Side-chain replacements in a nanobody against a peptidyl-prolyl cis-trans isomerase

The target is a peptidyl-prolyl cis-trans isomerase: MTAIANNHVVSFHYKLTNAEGETLDQSQGEPLAYLHGAGNIIPGLENALTGKAVGDKFTVNVPAAEGYGEYNPDLVQEVPAQMFQGVENIQPGMQFQAQTDDGVQIVTVKAVEGDNIVVDANFPLAGQDLTFEVEIVEIRDASQEELDHGHVHGVGGHHH

The starting nanobody, numbered sequentially like the target and not by an antibody scheme: QVQLQESGGGLVQAGGSLRLSCTTSGFTRRIRALSWFRQAPGEEREFVGAIDWMGISDYYADSVKGRFTISRDNAKNTFYLQMNSLKTEDTAVYYCAALRYIFNKPYGPSNYHYWGQGTQVTVSS

Predicted starting complex, target first:
């Protein structure tokens, strides 16, 4: 039985849920493929897939630090409502692209407080522990082209 | 479900500018990044740039840094690729694409399952 290792292309099914049991993402019909060892999927999941074999079915609990990161309260700030010129009826949960000193970031409106808007630049899944239900479908050696490029060649395996 | 449609391609002289648009529908919190790729004849799809919710600092391919800018119009569900100082080697079909949460890096086209149909950009000398 081949065990998943670096430089393998791994195909798998998954279902991702949060701590409240909400399905956030899942494979549909077709499994997803990735190049193992190249950081192409979140680290907590990649680490848990190492050593697994075709036909393995398992649950992975991924703490926030190994998923989408810890929640950072320093990314929450008040900004003047002037930042949102051209947008009326700003509401909590709305998402906006904001220009910052560090570049372009997506922010989520957390609250509207008079002439100030509380915005949150955390990724929506930051601070969340995640649960993956996984089934390993296929393991193959990566081609040299895939290794050179750092990702799987041919989306979904389609070829002429 | 997520649907993507590009527009704004055309013929432009080297040194010129062009703005591509990608209209999205069905966009949900299930999307990690919105990205542009391009494909010249006989070549694989090449990463151009992305807007990523995780704050990854290098959202542009080296070949386009400083010349191309990605932005989003929050009111219109549209994101853009502004292309300045165009070169003949920028000639390609340009695709917008959306990356699912499970993927950690925006660079590989095989990581994407949601694609637009593409728009041709031709840069003449």

All structures and binding effects described here are predicted by computation, and none comes from an experiment.

What happens if the binder takes Arg32→Phe in CDR1 together with Trp53→Thr in CDR2? Both original residues rest against the target's Phe123, and the tryptophan also reaches target Gln95, Ile106 and Pro124.

Prediction: The candidate scores below the starting design, which is kept. No reliable bound arrangement emerges, so there are no new contacts to read. A small threonine may leave uncovered the largely nonpolar patch that tryptophan spans, but the two replacements cannot be judged separately.

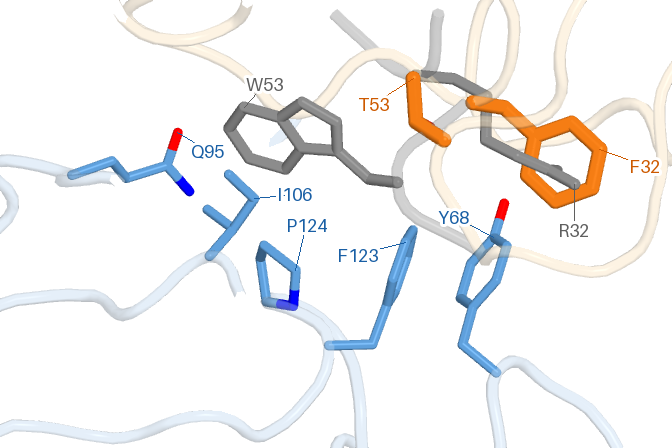
Binder Trp53→Thr and Arg32→Phe, with old side chains in gray and new ones in orange, beside target Tyr68, Gln95, Ile106, Phe123 and Pro124 in blue. Each close-up shows one of several predicted models, with close polar atoms joined by dashes; the discussion ignores those that don't recur across predictions.

What about Gly108→Asp in the binder's CDR3, where the glycine only grazes the target's His151?

Prediction: Predicted binding is greatly improved, and this becomes the best design so far. The aspartate itself makes only light contact with target Asn40, Gly150 and His151, but the loop around it gains interactions. Binder Arg100 now lies against target Leu32, binder Asn104 hydrogen-bonds to the backbone of target Gly39, and binder Ser110 meets target His151. Giving up a flexible glycine may help the whole loop settle into a shape that fits.

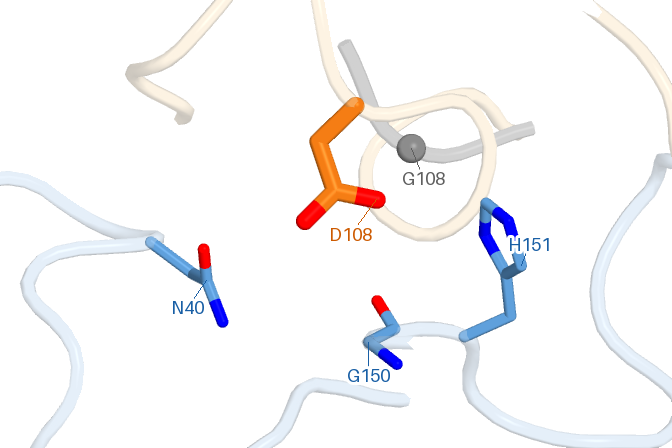
Binder Gly108→Asp beside target Asn40, Gly150 and His151.

With Asp108 carried forward, how does the binder fare with Met54→Phe in CDR2 and His113→Lys in CDR3? The methionine touches target Tyr68 and Phe123, while the histidine sits on Leu32 in a target strand.

Prediction: The pair underperforms badly in silico and is dropped. The nanobody cannot be placed on the target with confidence. A rigid ring may not fit where methionine can bend, or a charged lysine may be a poor neighbor for leucine, and either could be responsible.

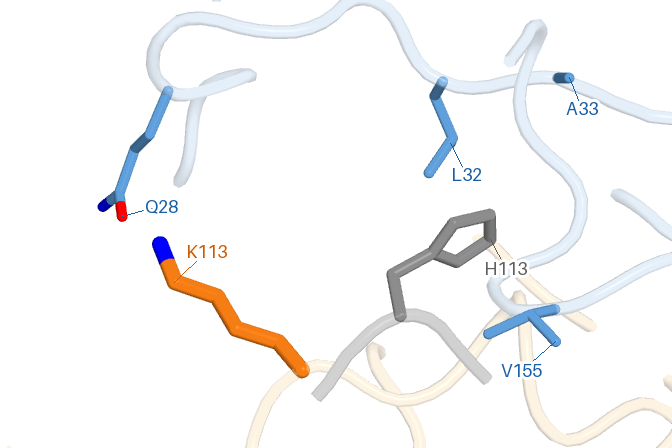
Binder His113→Lys with target Gln28, Leu32, Ala33 and Val155.

Suppose the only replacement is His113→Gly. What follows from removing the binder side chain that rests on target Leu32?

Prediction: This is predicted to destabilize the complex severely, so histidine stays. Glycine merely brushes target Gln28. Hydrogen bonds from binder Arg100 to target Tyr14 and from binder Asn111 to target Asn40 disappear, as does the contact of binder Ser110 with target His151. The histidine seems to support the surrounding loop as well as covering the leucine.

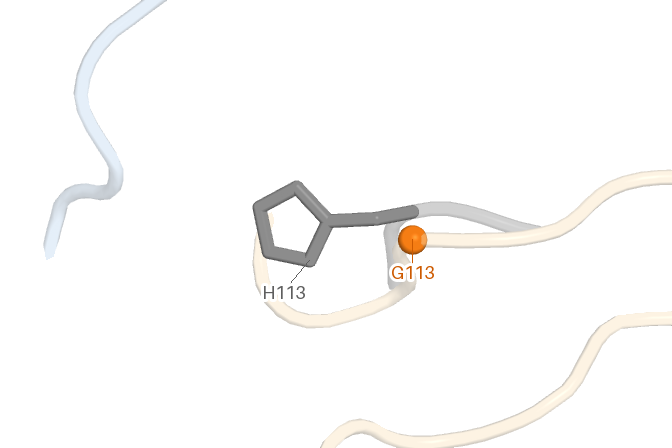
Binder His113→Gly, with the old binder laid onto the new pose.

In CDR2, binder Asp58 leans against Val104 in a target strand. What does Asp58→Gly do?

Prediction: Predicted binding is essentially unchanged, and the aspartate is retained. Glycine makes no lasting contact with the target. A charged side chain against a nonpolar valine probably contributes little, so a residue can be in the interface without carrying it.

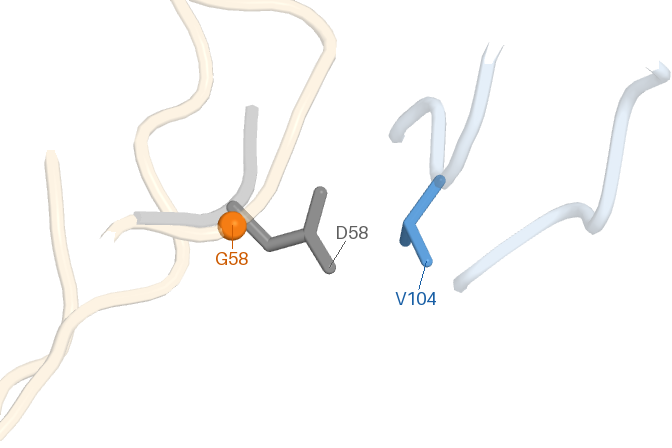
Binder Asp58→Gly beside target Val104.

How does His113→Met compare, exchanging the binder's ring on target Leu32 for a flexible, nonpolar chain?

Prediction: It scores below the best design so far and is set aside. The nanobody shifts, leaving methionine just within reach of target Asp25. Binder Tyr107 gains contact with target His151, and binder Glu44 no longer sits near the like charge of target Glu145. However, binder Arg100 loses its hydrogen bond to target Tyr14, and binder Ser110 leaves target His151. Taken with the glycine result, this suggests that histidine's particular shape or polarity helps position CDR3.

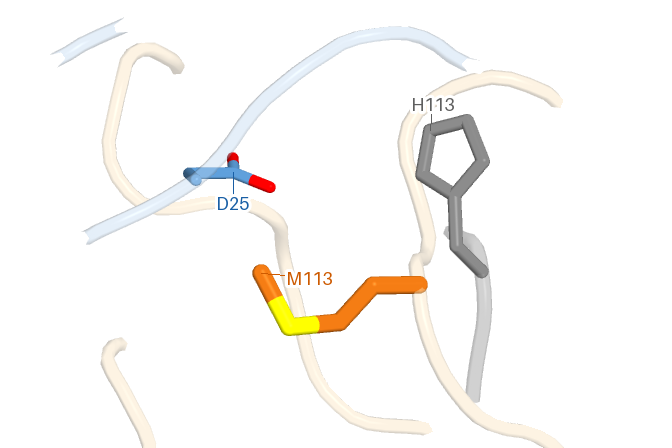
Binder His113→Met near target Asp25, with the old binder laid onto the new pose.

Binder Ser110 in CDR3 lies against His151 and Val152 of a target loop. What would you expect from Ser110→Leu?

Prediction: Predicted binding is reduced, and the replacement is not kept. Leucine rests on target Leu35 instead of the serine's partners, and binder Phe103 gains contact with target Tyr34. The bulkier residue may keep this stretch of CDR3 from lying close to the target loop, a cost the new contacts apparently do not repay.

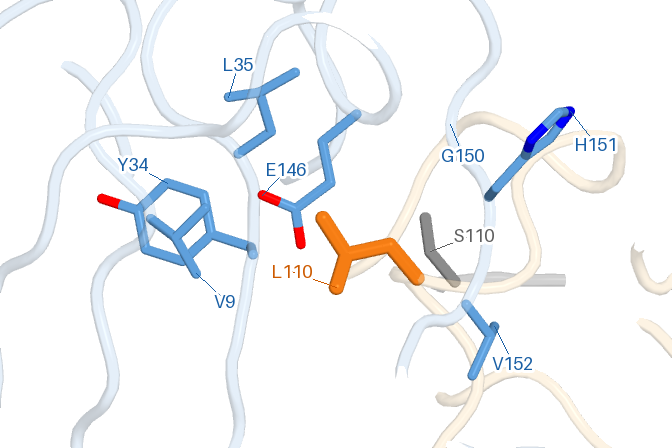
Binder Ser110→Leu among target residues including Tyr34, Leu35, His151 and Val152.

What if Ser57→Trp in CDR2 is combined with Pro109→Gln in CDR3? The binder's serine lightly touches target Val104, and its proline sits against target His151.

Prediction: The candidate scores far below the best design so far, and neither replacement is adopted. Its position on the target is too uncertain to interpret. Losing proline could loosen CDR3, and tryptophan could crowd the target strand, but this pairing cannot tell us which matters.

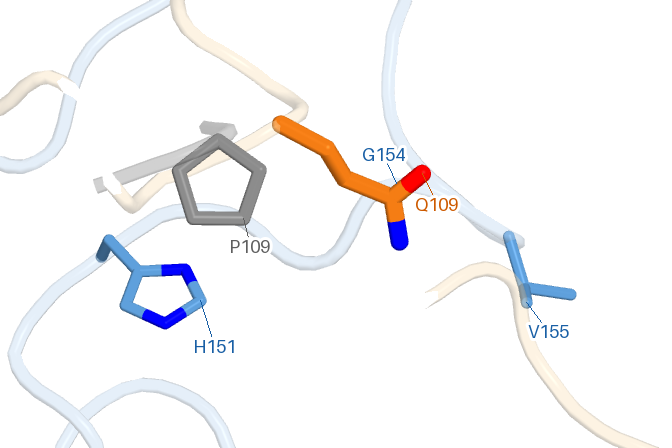
Binder Pro109→Gln with target His151, Gly154 and Val155.

Binder Phe103 in CDR3 contacts the target's Leu32 and Ile41. How does Phe103→Val, one hydrophobic residue for another, turn out?

Prediction: It is predicted to destabilize the complex greatly, and phenylalanine remains. There is no dependable model of the bound candidate. The likely explanation is that short, branched valine cannot cover the surface that a broad ring offers to these two nonpolar partners.

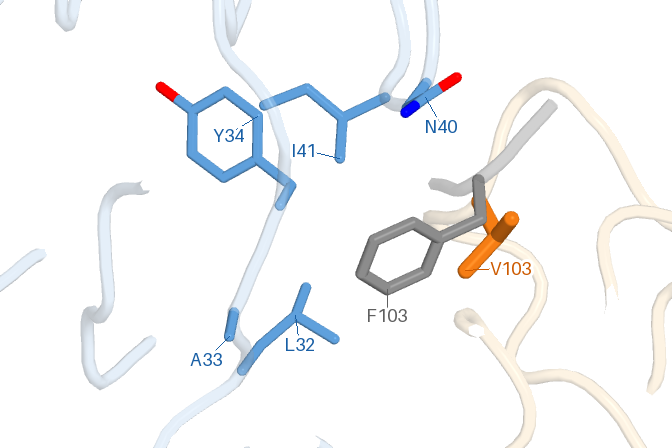
Binder Phe103→Val with target Leu32, Ala33, Tyr34, Asn40 and Ile41.

Back in CDR2, binder Trp53 covers target Gln95, Ile106 and Phe123. What is the effect of Trp53→His?

Prediction: The candidate underperforms in silico and is not carried forward. Histidine touches target Phe123 and Pro124 but gives up Gln95 and Ile106, while binder Tyr101 gains packing against target Tyr68 and Pro124. A smaller, more polar ring probably does a poorer job of bridging the target's isoleucine and phenylalanine.

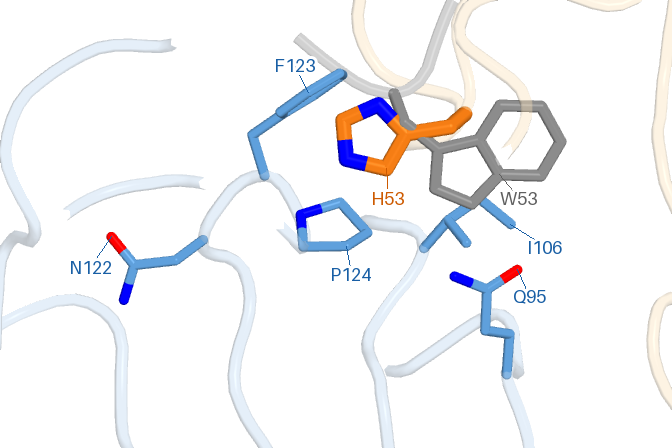
Binder Trp53→His with target Gln95, Ile106, Asn122, Phe123 and Pro124.

Binder Ile102 in CDR3 nestles among target Phe12, Tyr14, Leu45 and Phe132, with a backbone-to-backbone hydrogen bond to target Ile42. What comes of Ile102→Leu, which rearranges the same atoms?

Prediction: Predicted binding is sharply reduced, so isoleucine stays. Leucine keeps the backbone bond and the contacts with target Tyr14 and Phe132, but trades target Phe12 and Leu45 for Ile41. Farther away, binder Met54, Arg72 and Ser110 lose their respective contacts with target Phe123, Gln97 and Val152. The pocket appears sensitive to where a side chain branches, and a different fit here may disturb the seating of the whole nanobody.

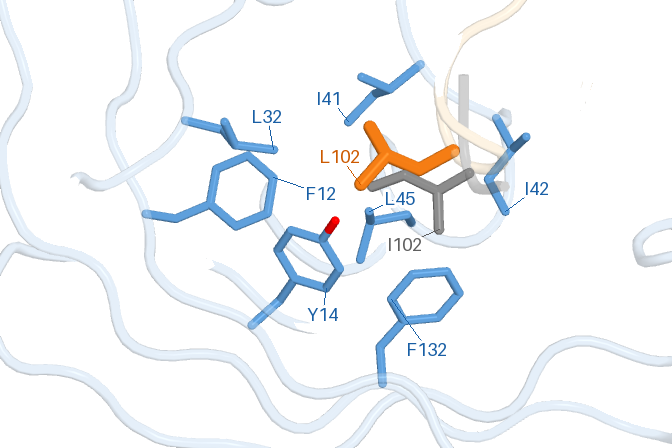
Binder Ile102→Leu among target residues including Phe12, Tyr14, Ile41, Leu45 and Phe132.

Next door, binder Tyr101 rests on target Phe123 and Leu125, and its backbone hydrogen-bonds to target Tyr68. Where does Tyr101→Ile rank?

Prediction: It scores above the best design so far and takes its place. Isoleucine preserves the backbone bond and fits against target Asp25 and Tyr68 as well as Phe123 and Leu125, although binder Trp53 loses touch with target Gln95. A compact, branched hydrophobe seems to suit this space better than a long ring with a hydroxyl tip.

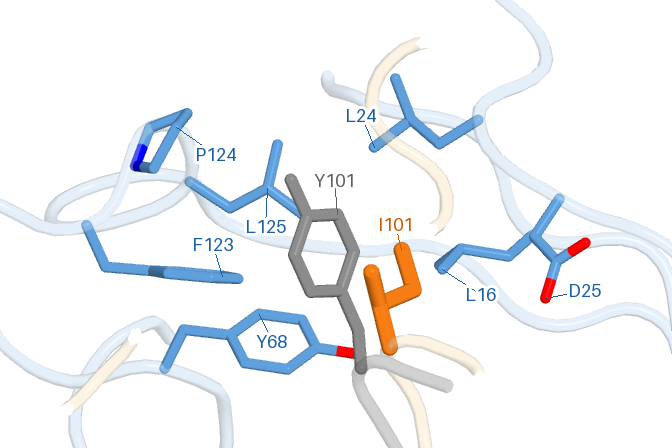
Binder Tyr101→Ile among target residues including Asp25, Tyr68, Phe123 and Leu125.

On a binder now carrying Ile101 and Asp108, what do Trp53→Tyr and Ser110→Gly do together? The tryptophan contacts target Ile106 and Phe123, and the serine contacts target His151.

Prediction: The pair is predicted to stabilize the complex, and both replacements are carried forward. Tyrosine keeps both of the tryptophan's partners, while glycine only skims target His151 and Val152. These contacts do not explain the gain, and neither replacement can be credited alone.

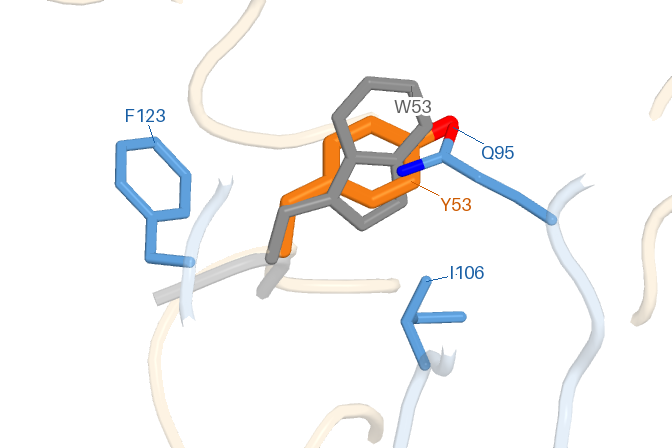
Binder Trp53→Tyr with target Gln95, Ile106 and Phe123.

What of Phe103→His, which puts a different aromatic ring where the binder meets target Leu32 and Ile41?

Prediction: The candidate scores below the best design so far, which keeps its phenylalanine. Histidine holds on to target Leu32 and hydrogen-bonds to the backbone of target Asn40, but loses Ile41. Binder Ile101 exchanges target Phe123 for Leu16 and Leu24, binder Ile102 gains target Leu45, and binder His113 comes off target Leu32. As with valine, the inference is that this site favors a large nonpolar ring, and an added hydrogen bond does not make up for it.

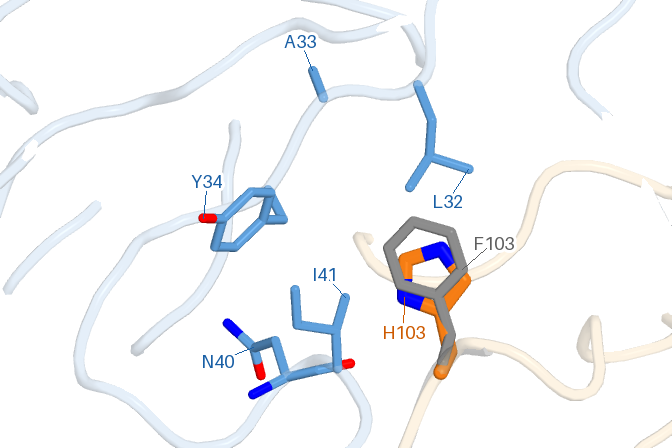
Binder Phe103→His with target Leu32, Ala33, Tyr34, Asn40 and Ile41.

In the best design so far, binder Ser57 hydrogen-bonds to the backbone of target Val104 through both its own backbone and its side chain. What happens with Ser57→Gln?

Prediction: The two designs score about level, and serine is kept. Glutamine makes only glancing contact with target Val104. The contacts do not show why losing the bonds costs so little, though water may satisfy the same groups nearly as well.

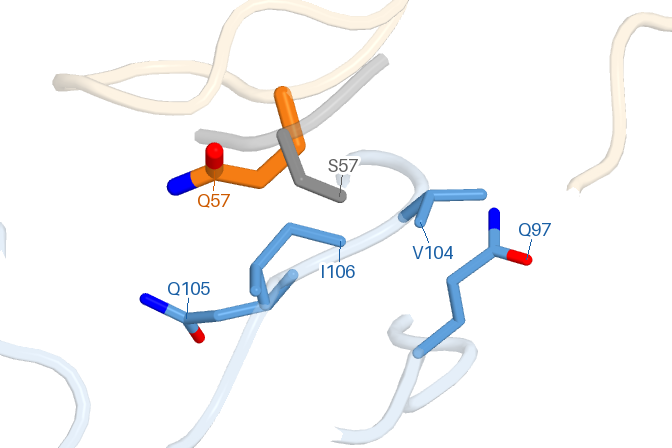
Binder Ser57→Gln with target Gln97, Val104, Gln105 and Ile106.

How would you rank Arg30→Lys combined with Tyr53→Phe? The binder's CDR1 arginine forms a salt bridge with target Glu22 and lies on target Leu24, while its tyrosine rests on target Ile106 and Phe123.

Prediction: Predicted binding is roughly unchanged, and the pair is not adopted. Lysine loses the salt bridge and scarcely reaches target Leu24, while phenylalanine keeps both of the tyrosine's contacts. Neither the salt bridge nor the hydroxyl appears essential, although opposing effects could be cancelling.

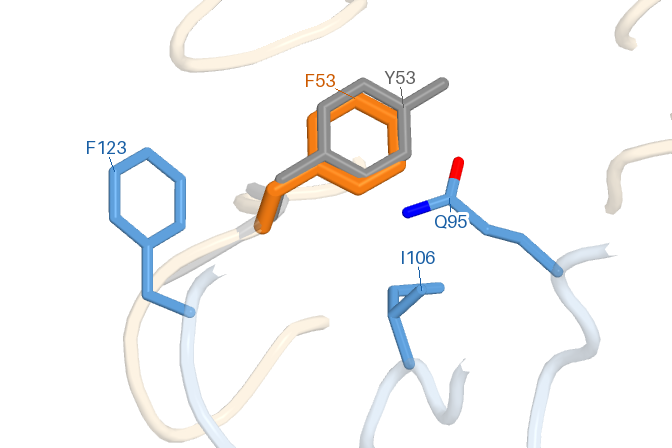
Binder Tyr53→Phe with target Gln95, Ile106 and Phe123.

The best design overall carries Trp53→Tyr, Tyr101→Ile, Gly108→Asp and Ser110→Gly. It scores far above the starting nanobody, and its interface is predicted with confidence.

Its sequence is: QVQLQESGGGLVQAGGSLRLSCTTSGFTRRIRALSWFRQAPGEEREFVGAIDYMGISDYYADSVKGRFTISRDNAKNTFYLQMNSLKTEDTAVYYCAALRIIFNKPYDPGNYHYWGQGTQVTVSS

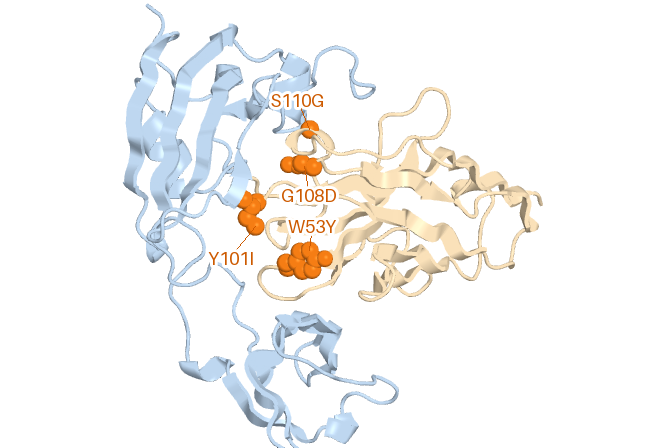
The whole final complex, with the target in pale blue, the binder in pale orange and the side chains that differ from the start as orange spheres.

So what does this target want from a binder? The predictions favor an interface carried by a hydrophobic run in CDR3. Binder Ile101 fits against target Tyr68, Phe123 and Leu125, binder Ile102 fills the pocket of target Phe12, Tyr14 and Phe132, and binder Phe103 spans target Leu32 and Ile41. Polar contacts flank this run in the model, from binder Arg100 to target Asp25 and Tyr14 and from binder Asn104 to the backbone around target Asn40, though neither binder position is varied here.

Farther along the binder's loop, the predictions favor aspartate over glycine at 108, a small residue at 110, and histidine at 113 against target Leu32. In CDR2 they favor a sizeable aromatic ring at 53, bridging target Ile106 and Phe123. Binder positions 57 and 58, and perhaps 30, tolerate at least some change.

The predictions argue against leucine at binder position 102 or 110, a smaller or more polar residue at 103, histidine at 53, and glycine or methionine at 113. Keeping binder Arg32, Met54 and Pro109 is the cautious choice, although the evidence for each comes only from paired replacements.